Q: Which surface of the target does this binder cover? The target is a bacterial DUF1653 domain-containing protein, and the design is an 80-residue minibinder.

Target: MDRDLRPGDIVRNFKRETVHPDSDLYLYQIIAFATHSETNEKLVIYQALYRPFGVWARPYDMFMSEVDREKYPEISQRYRFEKIEN

Starting binder: GPEPEVEVTITNKKGPSITIEAADAEAAFLAAMALLNYFKEKGKSKEELAEIASKLLEELRRKNGPNEEFEKYAAKFINQ

A model of the two together, with the target as the first chain:
């Protein structure tokens, strides 16, 4: 429930805390999931909402993971990607 | 959340069976291109990539109609 991300959802990467909130940097839209049925590996496909609007694929578990607190102790966001509620 | 409008499943002889759940047809084509690149970067063989690309092209063309950008992108893997 807490982490029920779906295609169409807008998410912010934790590095967005380092840029002005009026910027579109570090905003993405989840556009698809892909599942490797034999291993059950799940991928998230998402598109940057800032130029050049690159499309990325990342393992679901890595996408859903928490911010590395040892590397980024100053970041307040818990998860690497969090949904933006409208 | 809304249900995906496009769902595509491919089954490969030597590679993975892959299901794509996308918000719409454009998203499905973008996801297919990103997925091929992802598997290329993960070191999938040229044979495996060609099979994945060929099956994605077949299924997406059937479900969504042809997409020129994806046709060109997939051809890179099929014809290597």
């Amino acid at each position: 429930m807490d982490r029920d991300l779906r295609p169409g959802d807008i998410v912010r990467n934790f590095k967005r805390e380092t840029v002005h909130p009026d910027s579109d940097l570090y905003l993405y839209q989840i556009i698809a999931f892909a599942t490797h049925s034999e291993t059950n590996e799940k991928l998230v496909i998402y598109q940057a909402l800032y130029r050049p609007f690159g499309v990325w694929a990342r393992p679901y578990d890595m996408f859903m993971s928490e911010v590395d607190r040892e590397k980024y102790p100053e970041i307040s966001q818990r998860y690497r990607f969090e949904k933006i509620e409208n | 959340g809304p249900e995906p409008e496009v769902e595509v499943t491919i089954t490969n002889k030597k590679g993975p069976s892959i299901t794509i759940e996308a918000a719409d047809a454009e998203a499905a084509f973008l996801a297919a291109m990103a997925l091929l690149n992802y598997f290329k970067e993960k070191g999938k063989s040229k044979e495996e990539l060609a099979e994945i690309a060929s099956k994605l092209l077949e299924e997406l063309r059937r479900k969504n109609g042809p997409n020129e950008e994806f046709e060109k992108y997939a051809a890179k893997f099929i014809n290597q």

A: It covers several strands and nearby loops. The binder's second strand and adjoining loop form backbone hydrogen bonds with target Ile31, Phe33, Thr35 and Ser37, while its first helix lies over a largely hydrophobic face. All structures and binding effects here are computed, not measured. Each mutant is compared with the parent sequence, the best design up to that point.

Q: What does aspartate in place of binder Ala22 do?

A: This strand alanine grazes target Ile31 and Ala32. Predicted affinity falls, so alanine stays. The mutant has no reliably placed pose; a charge is probably unwelcome beside these nonpolar residues.

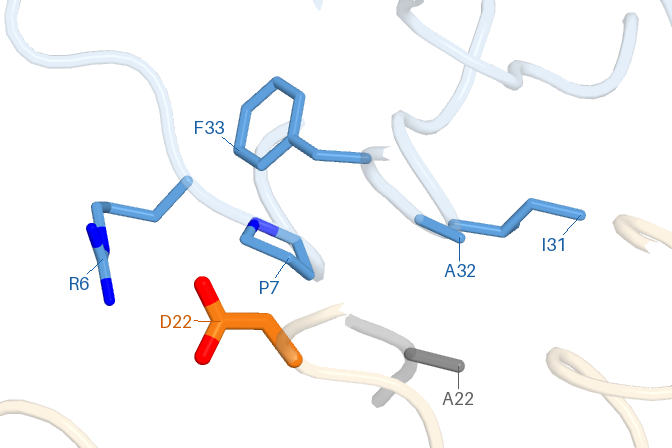
Aspartate (orange) in place of binder Ala22 (gray), overlaid on the parent pose, with target Ile31, Ala32 and Phe33 in blue. These views use one predicted model apiece and draw its polar contacts as dashes; the text counts only contacts that most of the models share.

Q: And aspartate in place of binder Glu3?

A: Glu3 sits in a loop without lasting target contact. The predicted effect is neutral, and glutamate stays. Aspartate also makes no steady contact, which likely explains the indifference.

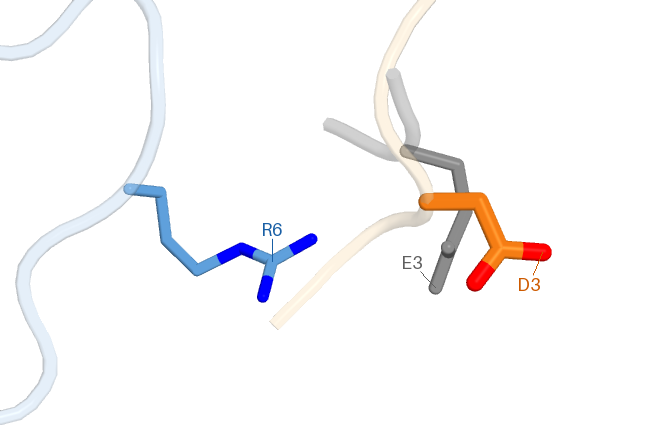
Aspartate in place of binder Glu3, with target Arg6.

Q: What about glycine in place of binder Pro16?

A: The proline, in the second strand, rests against target His36. The modelled interaction gets stronger, and Gly16 enters the parent sequence. Glycine only brushes target Ser37 and Glu38, so contacts hardly explain the gain; a freer backbone may help the strand settle.

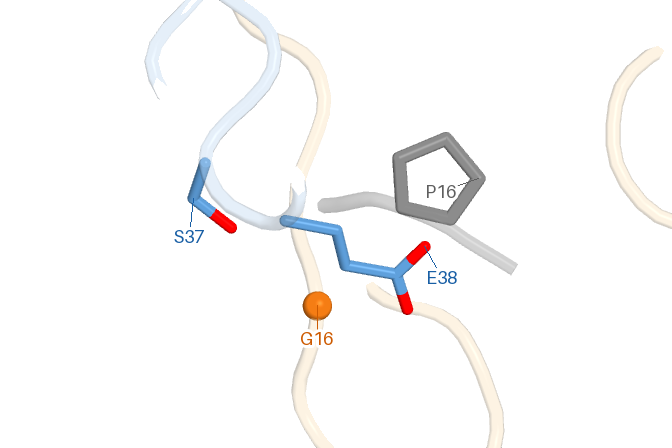
Glycine in place of binder Pro16, with the old binder overlaid on the new pose beside target Ser37 and Glu38.

Q: How does leucine in place of binder Ala31 fare?

A: This alanine in the first helix sits against target Ile45. Predicted affinity falls sharply, and the mutation is dropped. No dependable pose emerges, suggesting that leucine cannot fit there.

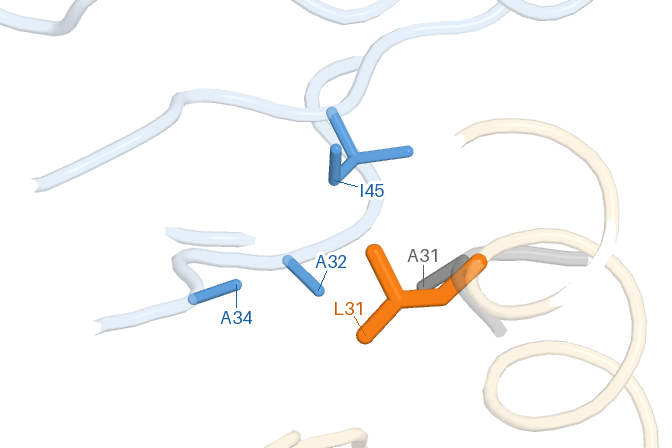
Leucine in place of binder Ala31, with target Ala32, Ala34 and Ile45.

Q: What happens with alanine in place of binder Phe39?

A: In the parent sequence, this helix phenylalanine leans on target His36. The mutation is expected to reduce affinity, so Phe39 remains. Alanine makes no lasting contact, and binder Leu35 loses its packing with target Ala34. The ring may therefore support neighbouring contacts too.

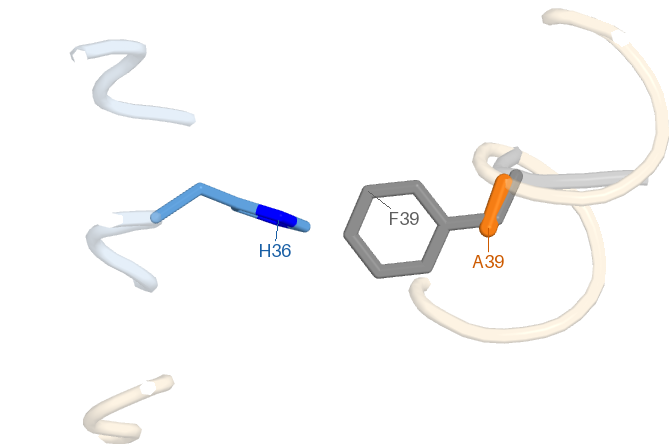
Alanine in place of binder Phe39, with target His36.

Q: And valine in place of binder Ala31?

A: This again replaces the alanine against target Ile45. The mutant is far less likely to bind, by the model, and is set aside. Like the leucine mutant, it cannot be placed with confidence. Both side chains are hydrophobic, so bulk is the likely problem.

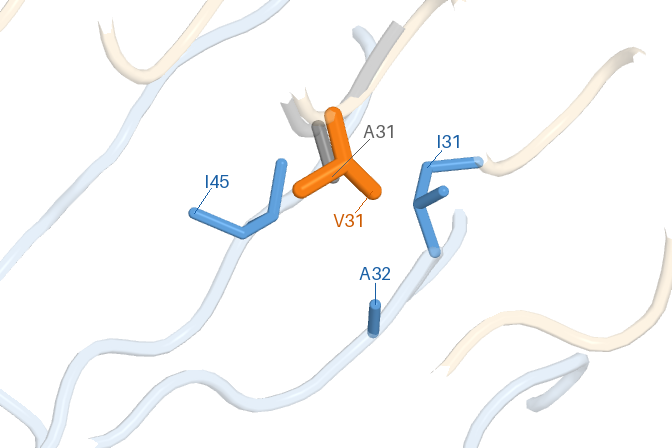
Valine in place of binder Ala31, with target Ile31, Ala32 and Ile45.

Q: What comes of isoleucine in place of binder Leu35?

A: The helix leucine contacts target Ala34. Predicted affinity holds about level, and leucine stays. Isoleucine keeps that contact and reaches target Ile45, but binder Phe39 loses its packing against target His36. Gain and loss may cancel.

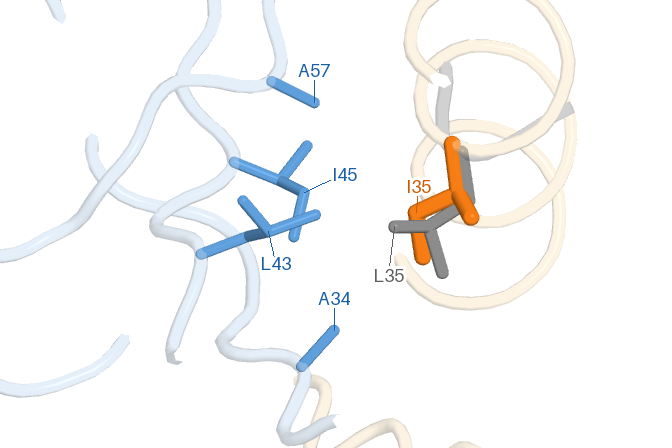
Isoleucine in place of binder Leu35, with target Ala34, Leu43, Ile45 and Ala57.

Q: How about serine in place of binder Ala34?

A: This helix alanine lightly touches target Ile45, Val55, Trp56 and Ala57. The modelled interaction gets weaker, so alanine is retained. Serine has the same neighbours, and its hydroxyl probably gives up water without a good hydrogen bond in return.

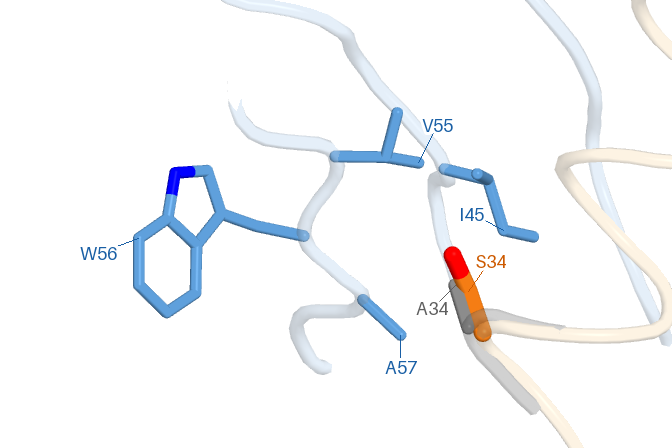
Serine in place of binder Ala34, with target Ile45, Val55, Trp56 and Ala57.

Q: What does histidine in place of binder Ile18 do?

A: Ile18 lies against target His36 from the second strand. The predicted effect is strongly negative, and isoleucine stays. The new histidine still meets target His36, but binder Phe39 no longer does. A polar ring may disturb the packing that isoleucine and phenylalanine provide together.

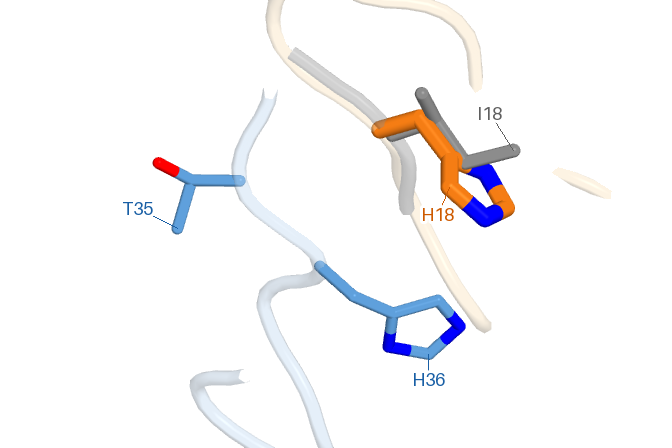
Histidine in place of binder Ile18, with target Thr35 and His36.

Q: And tryptophan in place of binder Ala27?

A: The helix alanine rests on target Ile31. Predicted affinity falls, leaving the parent sequence unchanged. Tryptophan spreads across target Pro7, Gly8, Gln29 and Ile31, but binder Ala23 loses its backbone hydrogen bond to target Ile31, and binder Leu30 loses its packing on target Ile31 and Val55. The large ring seems to prop the surfaces apart.

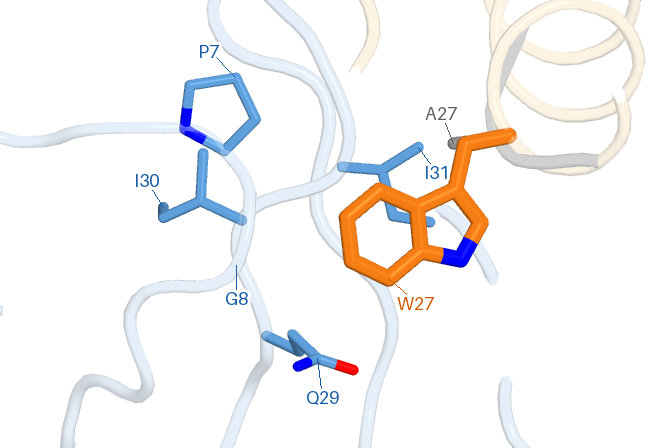
Tryptophan in place of binder Ala27, with target Pro7, Gly8, Gln29 and Ile31.

Q: What about tryptophan in place of binder Tyr38?

A: This helix tyrosine hydrogen-bonds to target Glu41 and packs against it, Leu43 and Ala57. The modelled interaction is about as strong as before, so tyrosine remains. Tryptophan keeps target Leu43 and Ala57 while exchanging Glu41 for Pro59, apparently an even trade.

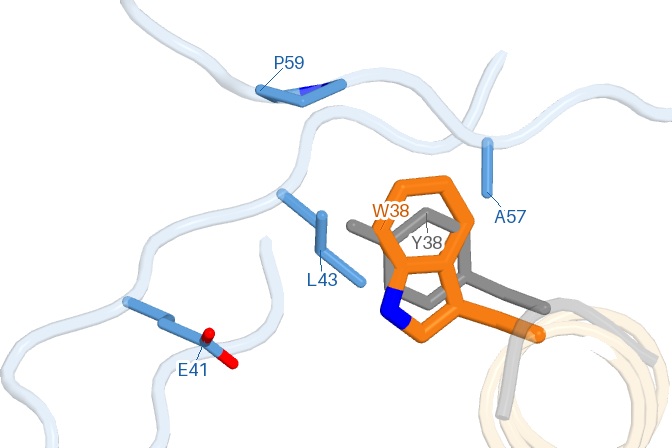
Tryptophan in place of binder Tyr38, with target Glu41, Leu43, Ala57 and Pro59.

Q: How does valine in place of binder Pro2 fare?

A: The loop proline skims target Pro7. Little change in affinity is expected, and the mutation is not kept. Valine skims target Arg6 instead; both contacts are probably too faint to matter.

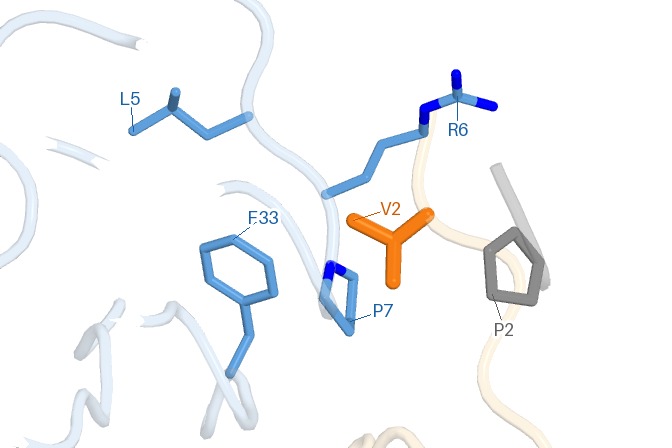
Valine in place of binder Pro2, with the old binder overlaid on the new pose beside target Arg6 and Pro7.

Q: What happens with leucine in place of binder Glu5?

A: This loop glutamate has no stable contact with the target. Predicted affinity rises, and Leu5 joins Gly16 in the parent sequence. Leucine settles against target Pro7, whose nonpolar ring likely suits it better than a charged side chain.

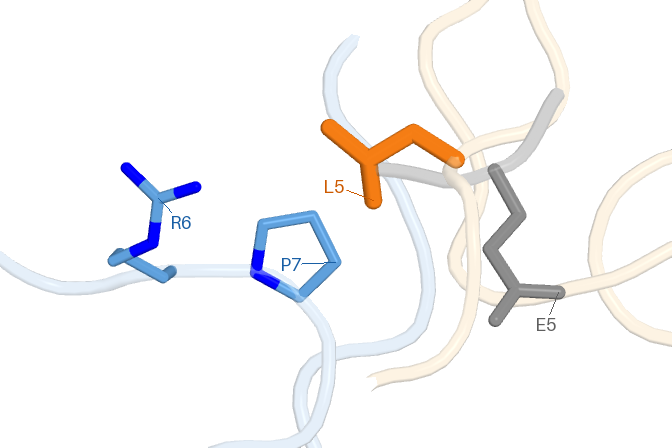
Leucine in place of binder Glu5, with target Arg6 and Pro7.

Q: And leucine in place of binder Ala23?

A: This loop alanine touches target Pro7 and shares a backbone hydrogen bond with target Ile31. The mutation is expected to enhance affinity and is carried forward. Leucine preserves both interactions and adds packing against target Gly8 and Ile31. It seems to fill available space without upsetting the strand pairing.

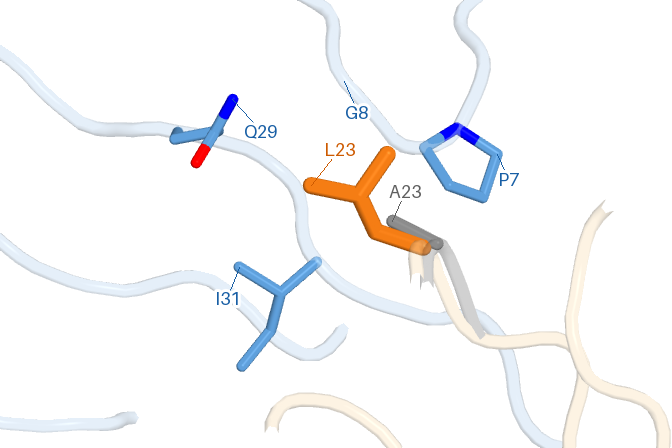
Leucine in place of binder Ala23, with target Pro7, Gly8, Gln29 and Ile31.

Q: What comes of valine in place of binder Ile20?

A: The strand isoleucine makes glancing contact with target Ala32, Phe33 and Ala34. Predicted affinity is essentially unchanged, so isoleucine stays. Valine grazes the same residues, and being similarly branched and suited to strands, it probably does the same job.

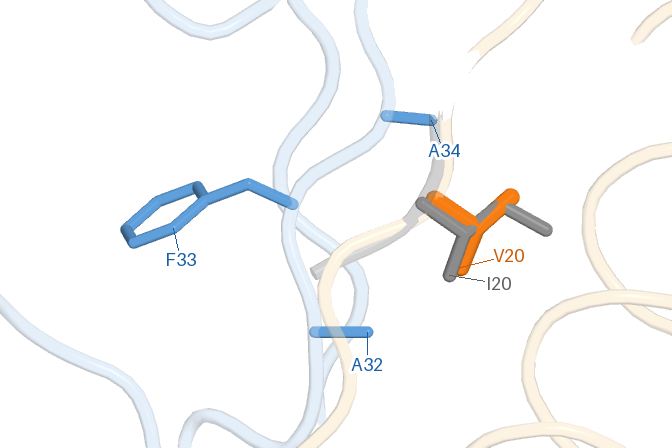
Valine in place of binder Ile20, with target Ala32, Phe33 and Ala34.

Q: How about leucine in place of binder Glu21?

A: This strand glutamate pairs with target Phe33 through backbone hydrogen bonding. By the model, the mutant is about as likely to bind, and glutamate is retained. Leucine keeps the pairing, presumably because it needs only main-chain atoms.

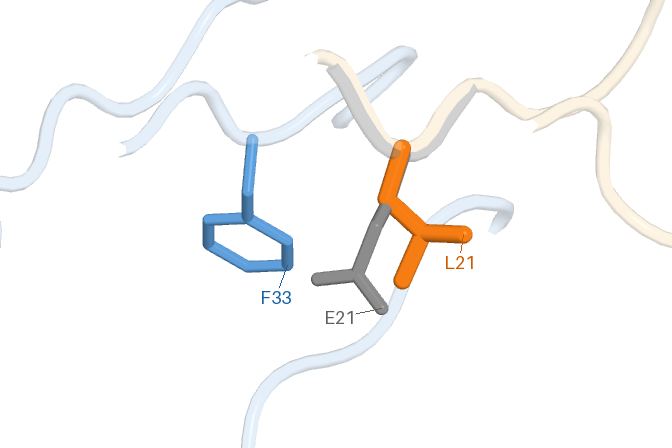
Leucine in place of binder Glu21, with target Phe33.

Q: Which design ranks highest overall?

A: The binder with glycine in place of Pro16, leucine in place of Glu5 and leucine in place of Ala23. Its modelled interaction is far stronger than the starting binder's, and its interface is predicted with confidence.

Final binder: GPEPLVEVTITNKKGGSITIEALDAEAAFLAAMALLNYFKEKGKSKEELAEIASKLLEELRRKNGPNEEFEKYAAKFINQ

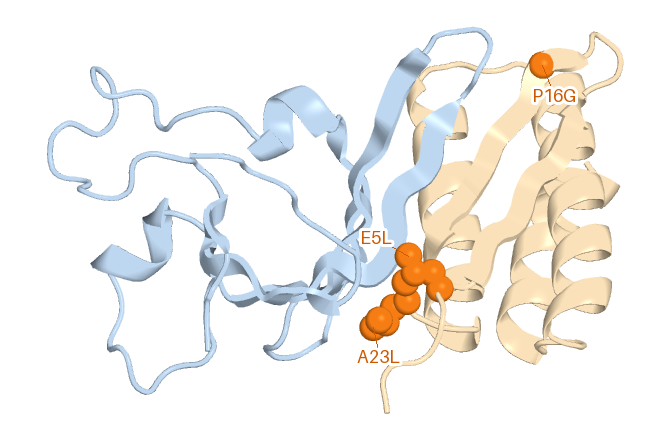
The final complex, with the target pale blue, the binder pale orange and the changed side chains as orange spheres.

Q: What does this target want from a binder?

A: The predictions favor backbone pairing from binder Ser17, Thr19, Glu21 and Leu23 to target Ser37, Thr35, Phe33 and Ile31, respectively, with glycine preferred to proline at binder position 16. They also favor nonpolar packing: binder Leu5 and Leu23 around target Pro7, and binder Ile18 against target His36. Binder Phe39 is preferred to alanine, although it is not among the final design's steady contacts.

Along the helix, they favor alanine at binder positions 27, 31 and 34. Binder Leu30 covers target Ile31 and Val55, while binder position 35 accepts leucine or isoleucine, and position 38 tyrosine or tryptophan. In the binder, the predictions argue against added bulk at 27 and especially 31, and against polar replacements at 18, 22 and 34.